# Fitting a helical minibinder to GrpE

The site on protein GrpE, here from the Parcubacteria group, is a long helical surface where aliphatic and aromatic side chains lie among charged and polar ones. A binder has to cover the greasy stretches without crowding them or stranding a charge away from water. All structures and binding effects described here are inferred by computation, not observed in experiments.

Target sequence: MSEQEQSIEEMKAERDKYLAGWQRAQADYENLKRETAARNGQLSQMVLEAMLMEMLPILDSVQLALAHAPEPPPKADTPMAWKDWVDGIRHIERHFADSFRQLGVDAVDALGKPFDPAFMEAVGEAAGASEGEVVEVKQAGYRIGEKCLRPAKVIVSKI

Starting binder, 82 residues: SFSRQSIEFLLDLIEKFEKIIKKQAKKIRQLVEEVENDPDMPPEMKREDIREIAKPFRKNLNFLLPLLSLVTRVAIREVRRS

Computed backbone of the complex, before any changes:
């Protein structure tokens, strides 16, 4: 073989080596992009759920205020002032609940249902007609799709 | 009195909303900082990740700000009544 023919073959082999290296680097880059996109989707969902969890005590406070709204004072301002306050708090609760529903957050349907440890936490027992049914809801639970955001705290029937 | 208790409850509720917004903003800054400090990530990917981290915070602000406005309006009404 001539020196020129051997030199050309060496340049072709070096080109093929760089081409293979470039193809491998391209594949590695595409795999990294795919992994990063998947990680970001999981991170975005985890952050959203953590934010929603932090808002639940506020909703609990609003619901507690509605459940234990003070009776109208006998000689307070007017019955209308008390009614306006309760209506304002109820409006806040409805807006909160509607916004949750739009984000896919629903209350756990617990009362009168069989105990379900995926969505409920038993915090006590009481006598009841049906073993293992929920007889009282002490704190509301919430779900986002099939995922438990916060379990309901319930009293379960024990025969 | 009833008016005083009503105003105090609403002001406490406003304070709780503001505290949560500050806490979430702090968490988002921490997550963004973690992405920015990743030596193995190309700058274009850092921008995409930061955009995805910001999405849930933006969704939550669209939820929280109307609620804070509503609570504030109810509180102003109670102050004017008292």
């Amino acid at each position: 073989m001539s020196e020129q023919e051997q030199s050309i073959e060496e340049m072709k082999a070096e080109r093929d080596k760089y081409l293979a290296g470039w193809q491998r680097a391209q594949a590695d880059y595409e795999n990294l992009k795919r992994e990063t996109a998947a990680r970001n989707g999981q991170l975005s969902q985890m952050v959203l759920e953590a934010m929603l969890m932090e808002m639940l005590p506020i909703l609990d406070s609003v619901q507690l205020a509605l459940a234990h709204a003070p009776e109208p004072p006998p000689k307070a301002d007017t019955p209308m002032a008390w009614k306006d306050w309760v209506d304002g708090i109820r409006h806040i609760e409805r807006h909160f609940a509607d916004s949750f529903r739009q984000l896919g957050v629903d209350a756990v349907d617990a009362l009168g249902k069989p105990f379900d440890p995926a969505f409920m936490e038993a915090v006590g027992e009481a006598a009841g007609a049906s073993e293992g049914e929920v007889v009282e809801v002490k704190q509301a639970g919430y779900r986002i799709g099939e995922k438990c955001l916060r379990p309901a705290k319930v009293i379960v029937s024990k025969i | 009195s009833f008016s005083r208790q009503s105003i105090e409850f609403l002001l406490d509720l406003i304070e709780k909303f503001e505290k949560i917004i500050k806490k979430q903003a702090k968490k988002i800054r921490q997550l963004v900082e973690e992405v920015e400090n990743d030596p193995d990530m190309p700058p274009e990917m850092k921008r995409e990740d930061i955009r995805e981290i910001a999405k849930p915070f933006r969704k939550n602000l669209n939820f929280l700000l109307p609620l804070l406005s509503l609570v504030t309006r109810v509180a102003i009404r109670e102050v004017r009544r008292s």

The binder lays two helices along the site. Each step mutates the running best, initially this starting design, and is compared with it.

## Step 1: K16I and F63D

Binder K16, in the first helix, rests against target I58. Binder F63, in the second, sits among target M55, F96, S99 and F100. The pair is predicted to weaken binding sharply and is dropped.

The model finds no reliable placement for this variant. Burying aspartate in a largely nonpolar patch is a plausible cause, since a carboxylate is costly to strip of water, but K16I may contribute.

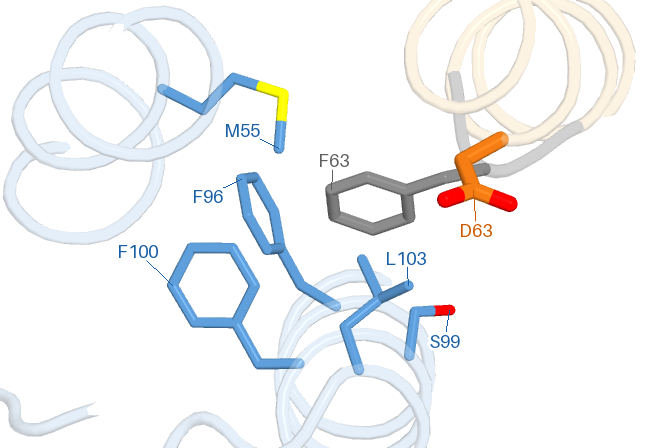
F63D, overlaid on the earlier pose near target M55, F96 and F100, with the old side chain gray, the new one orange and target residues blue. These views use one predicted model apiece and draw its polar contacts as dashes; the text follows the consensus of the predictions, so the two can differ.

## Step 2: F63M

This time the binder ring beside target M55, F96, S99 and F100 becomes methionine. Predicted binding is about the same, and F63 stays.

Methionine keeps those partners except F96 and adds target L103, which binder K59 also reaches. A flexible hydrophobic chain apparently serves here, so aromaticity looks optional.

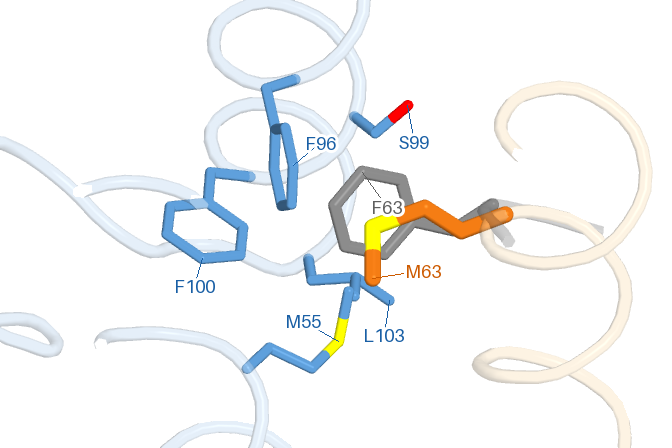
F63M among target M55, F96, S99, F100 and L103.

## Step 3: S6W

Binder S6, early in the first helix, lies against target W85 and hydrogen bonds to it. Tryptophan is predicted to impair binding and is not kept.

The complex has no trustworthy pose. The mutation removes the serine hydroxyl and puts a large ring where space may be tight, and either could matter.

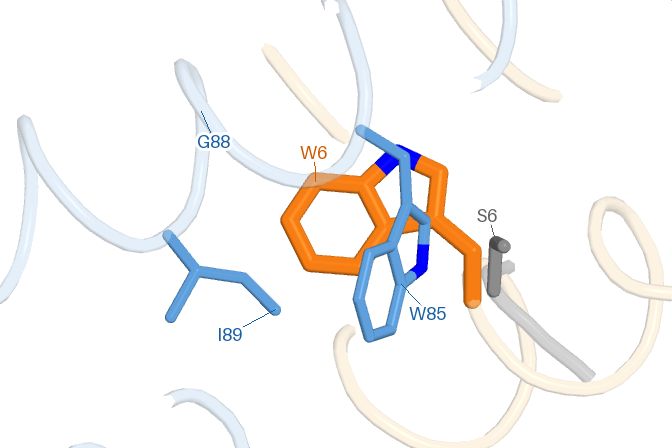
S6W near target W85, G88 and I89.

## Step 4: F2G and F9M

Both rings belong to the binder's first helix, with F2 touching target P70, W82 and W85, and F9 touching target A65 and I89. The double mutant is much less likely to bind, by the model, and is discarded.

Its placement is uncertain. Glycine removes a side chain and favors helices poorly, while methionine lacks the ring's flat face. This end may lose its grip, though the blame cannot be divided.

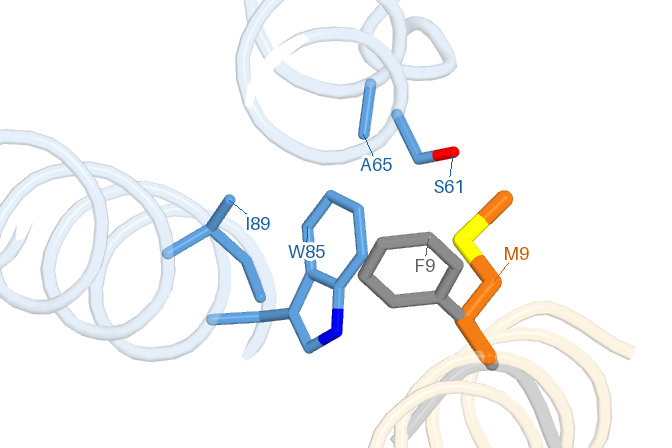
F9M, superimposed on the earlier pose, with target S61, A65, W85 and I89.

## Step 5: F2Y

Here binder F2, next to target P70, W82 and W85, only gains a hydroxyl. Predicted binding hardly changes, so the running best stands.

Tyrosine keeps target W82 and meets P73 in place of P70 and W85. The exchange suggests some freedom in how a ring lies at this edge.

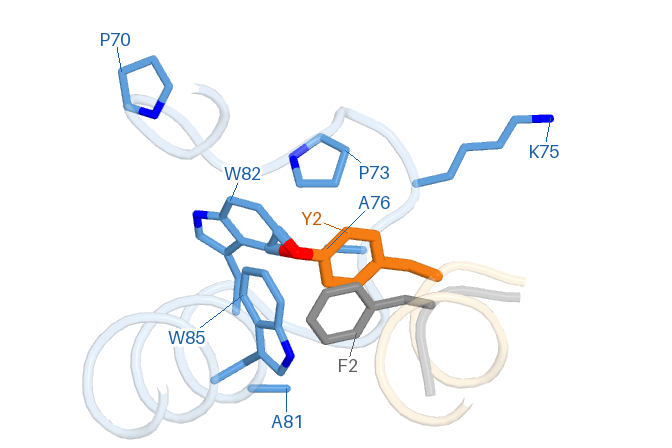
F2Y with nearby target P70, P73, W82 and W85.

## Step 6: I20K and F63T

Binder I20 contacts target M55 and I58 from the first helix, while binder F63 meets M55, F96, S99 and F100 from the second. Together the mutations are expected to reduce affinity, and neither is retained.

No dependable pose emerges. A charge at 20 and a short polar residue at 63 would both thin the nonpolar cover around target M55, but their separate costs are unknown.

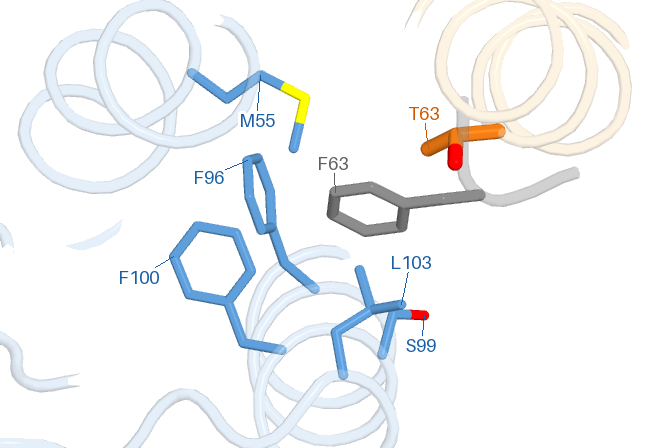
F63T, placed on the earlier pose, near target M55, F96, S99 and F100.

## Step 7: K16R and N60Y

Binder K16 leans on target I58, and binder N60, in the second helix, on target M51. Predicted binding is essentially unchanged, and the pair is left behind.

Arginine keeps I58 and hydrogen bonds to target S61 and the backbone of P57, while tyrosine spans target M51 and M55. The pose shifts, bringing binder F17 to target M55 and binder K59 to target L103, but breaking the hydrogen bond from binder D49 to target N40. Gains and losses may cancel.

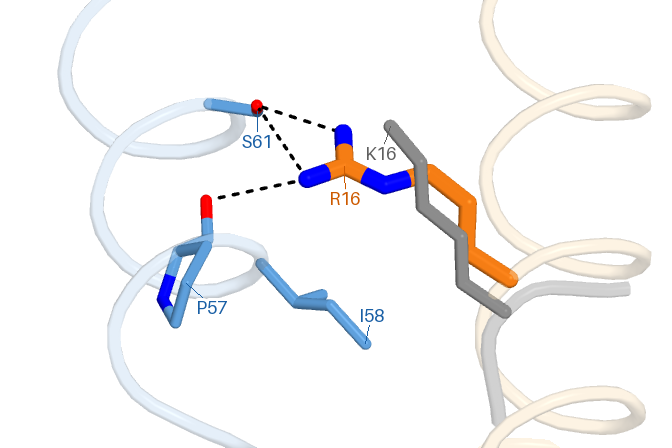
K16R beside target P57, I58 and S61.

## Step 8: K55S

Binder K55, in the second helix, only grazes target S44. Serine leaves predicted binding about level and is not adopted.

It makes no consistent target contact, which suggests that this position lies outside the working interface.

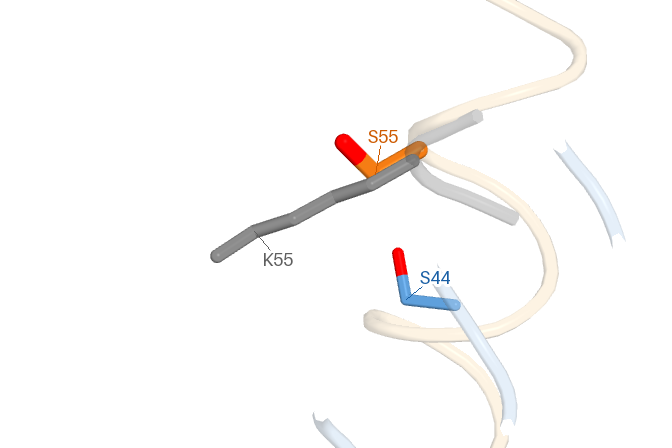
K55S near target S44.

## Step 9: F9S

Binder F9, which lies against target A65 and I89, is mutated alone. Predicted binding is weaker, so phenylalanine remains.

The model cannot settle on a pose. Serine is probably too small and polar to cover this patch, and this time the loss traces to position 9 itself.

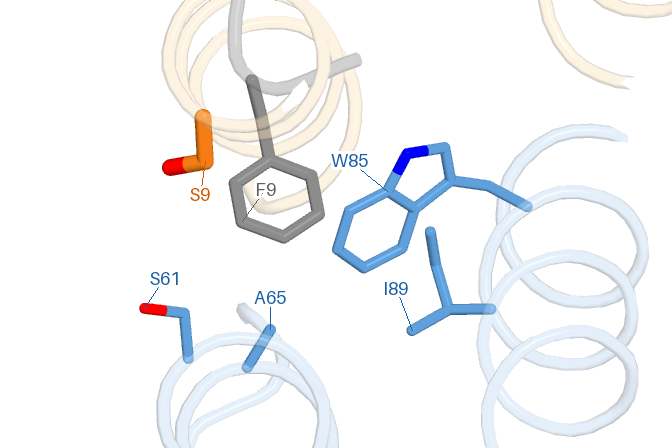
F9S, laid over the earlier pose, with target S61, A65, W85 and I89.

## Step 10: R81K

Near the binder's C-terminus, R81 touches target A81 and forms a salt bridge with target D84. Lysine has little effect on expected affinity, and arginine is kept.

The A81 contact goes but the salt bridge survives, so either positive side chain seems adequate.

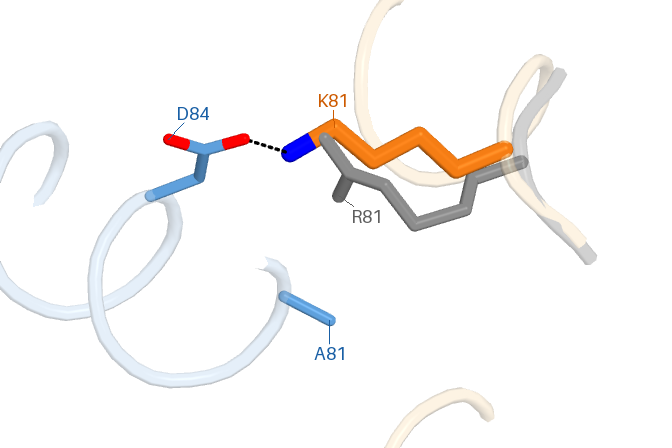
R81K with target A81 and D84.

## Step 11: V74F

Binder V74, late in the second helix, faces target G88. Phenylalanine is predicted to strengthen binding greatly, and this variant becomes the running best.

The ring contacts target W85, G88 and I89. Glycine has no side chain, so it likely leaves a hollow between larger neighbors that valine cannot fill. The gain comes even though binder E78 loses target W85 and binder R81 loses target A81.

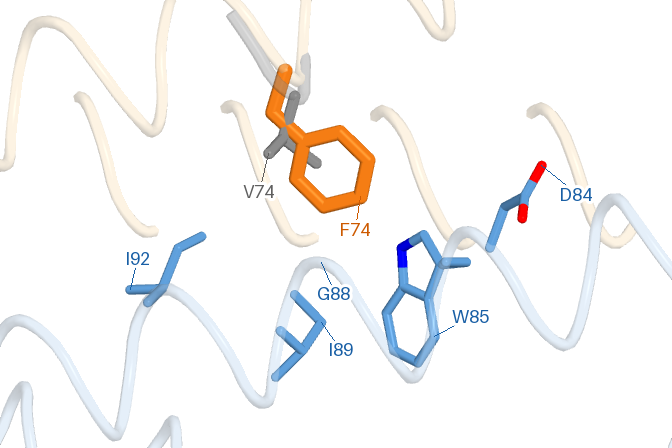
V74F amid target W85, G88, I89 and I92.

## Step 12: M45I and P56S

Both positions are in the binder's second helix. In the running best, M45 just brushes target R39, and P56 lies against target S44, V47 and L48. The pair is predicted to improve binding, and both mutations are carried forward.

Isoleucine meets target L32, while serine hydrogen bonds to target S44 and keeps V47. Binder I28 moves from target M51 to V47, binder L31 reaches target M46, and binder N60 hydrogen bonds to the V47 backbone. Binder Q24 loses its hydrogen bonds to target M51 and E54. Removing a proline may relax the helix, and isoleucine may fit better, but neither effect is isolated.

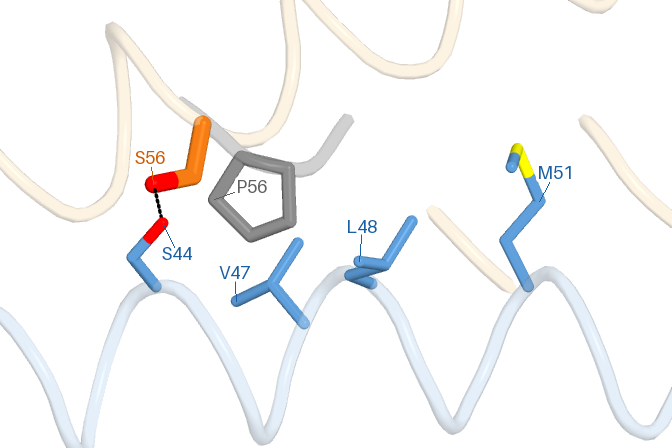
P56S next to target S44, V47, L48 and M51.

## Step 13: S56F

The new binder S56 hydrogen bonds to target S44 and touches V47. Replacing it with phenylalanine is expected to enhance affinity, giving a new running best.

The ring lies across the same target residues, and binder D49 regains its hydrogen bond to target N40. Binder L13, I20 and I28 lose contact with target V62, I58 and V47, respectively. Broader nonpolar cover at 56 seems to be worth more than the serine hydrogen bond.

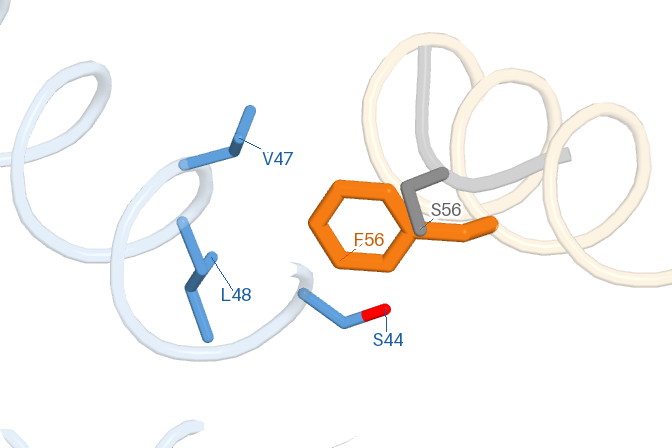
S56F beside target S44, V47 and L48.

## Step 14: F9T

Binder F9 now touches target S61, A65 and I89. With threonine, predicted binding is far weaker, and the mutation is rejected.

Threonine contacts only target W85. Binder L13 reaches target V62 and binder K16 hydrogen bonds to target S61, apparently without compensating. As with serine, a short polar side chain probably leaves the ring's space unfilled.

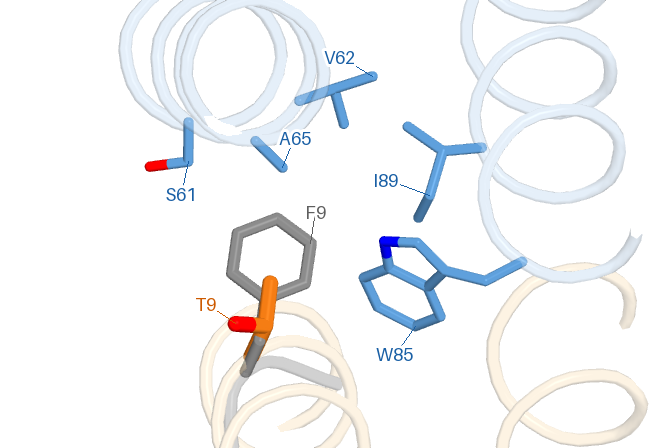
F9T near target S61, A65, W85 and I89.

## Step 15: F2Y and L13I

In the first helix, binder F2 rests on target W82 and W85, while binder L13 only skims target I58, S61 and V62. The variant is about as likely to bind, by the model, so the running best is unchanged.

Tyrosine keeps both tryptophans and isoleucine settles against I58. Binder F9, F17 and F57 add contacts with target V62, M55 and V47, respectively. These contacts do not explain why the prediction stays level.

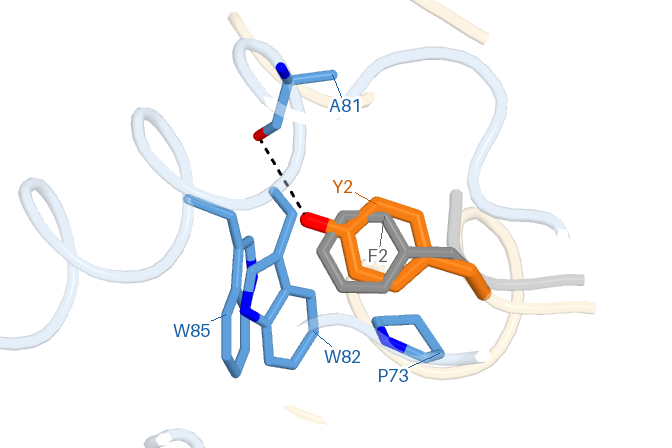
F2Y alongside target P73, A81, W82 and W85.

## Step 16: F9T and K16W

Binder F9 covers target S61, A65 and I89, and binder K16 lies on target I58. Mutating both is predicted to impair binding severely, and neither change is kept.

There is no convincing pose to inspect. F9T alone already causes a large predicted loss, so tryptophan offers no evident rescue, and its own effect remains unclear.

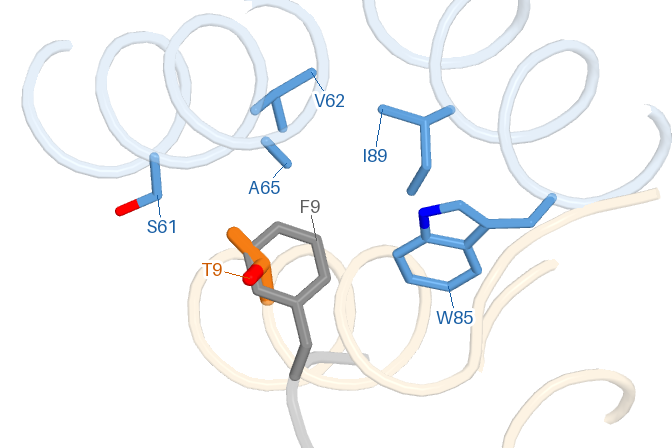
F9T, mapped onto the earlier pose, with target S61, V62, A65, W85 and I89.

## Step 17: P42E and L67I

Binder P42, in the loop between the helices, touches target L32. Binder L67, in the second helix, contacts target H95 and F96. The pair is predicted to weaken binding and is set aside.

Glutamate makes no lasting target contact, while isoleucine keeps both partners. Binder F56 gains target N40 but loses V47. A looser loop that releases L32, or an awkward branch at 67, could each be responsible.

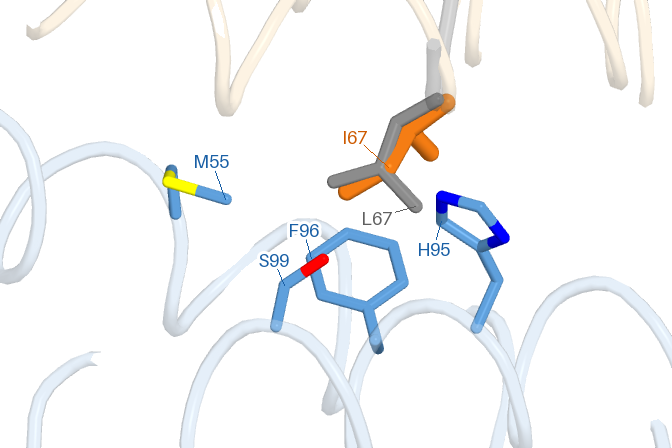
L67I among target M55, H95, F96 and S99.

## What the predictions favor at this site

The best design overall comes from step 13 and differs from the start by M45I, P56F and V74F. Its predicted binding is much stronger, and its interface is modelled with confidence.

Final binder: SFSRQSIEFLLDLIEKFEKIIKKQAKKIRQLVEEVENDPDMPPEIKREDIREIAKFFRKNLNFLLPLLSLVTRFAIREVRRS

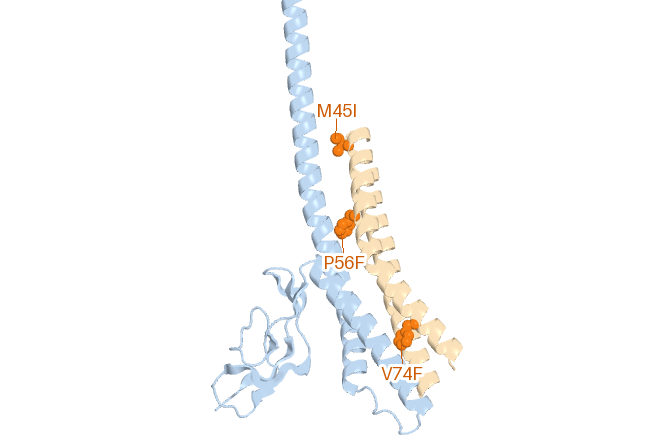
The final complex, with the target pale blue, the binder pale orange and side chains that differ from the start as orange spheres.

The predictions favor large hydrophobic side chains at well-defined spots. The clearest are phenylalanine at binder 74, over target G88 and among W85, I89 and I92, and phenylalanine at binder 9, against target S61, A65 and I89. At binder 56, phenylalanine over target S44 and V47 is preferred to serine. Binder 63 takes phenylalanine or methionine near target M55 and F100, and binder 2 takes phenylalanine or tyrosine beside target W82.

Binder I45 contacts target Y29, L32, K33 and T36, although its benefit is never tested alone. Binder F17, I20, L64, L67, L70 and V71 continue the nonpolar seam. Salt bridges join binder K23, D49 and R81 to target E54, R39 and D84, respectively, and lysine also serves at 81.

The model argues against small polar residues at binder 9 and tryptophan at binder 6. With less certainty, because they appear only in pairs, it also disfavors polar or charged residues at 20 and 63, glycine at 2, and P42E combined with L67I. Bulk is favored where the target appears to leave room for it, provided the existing hydrophobic anchors stay in place.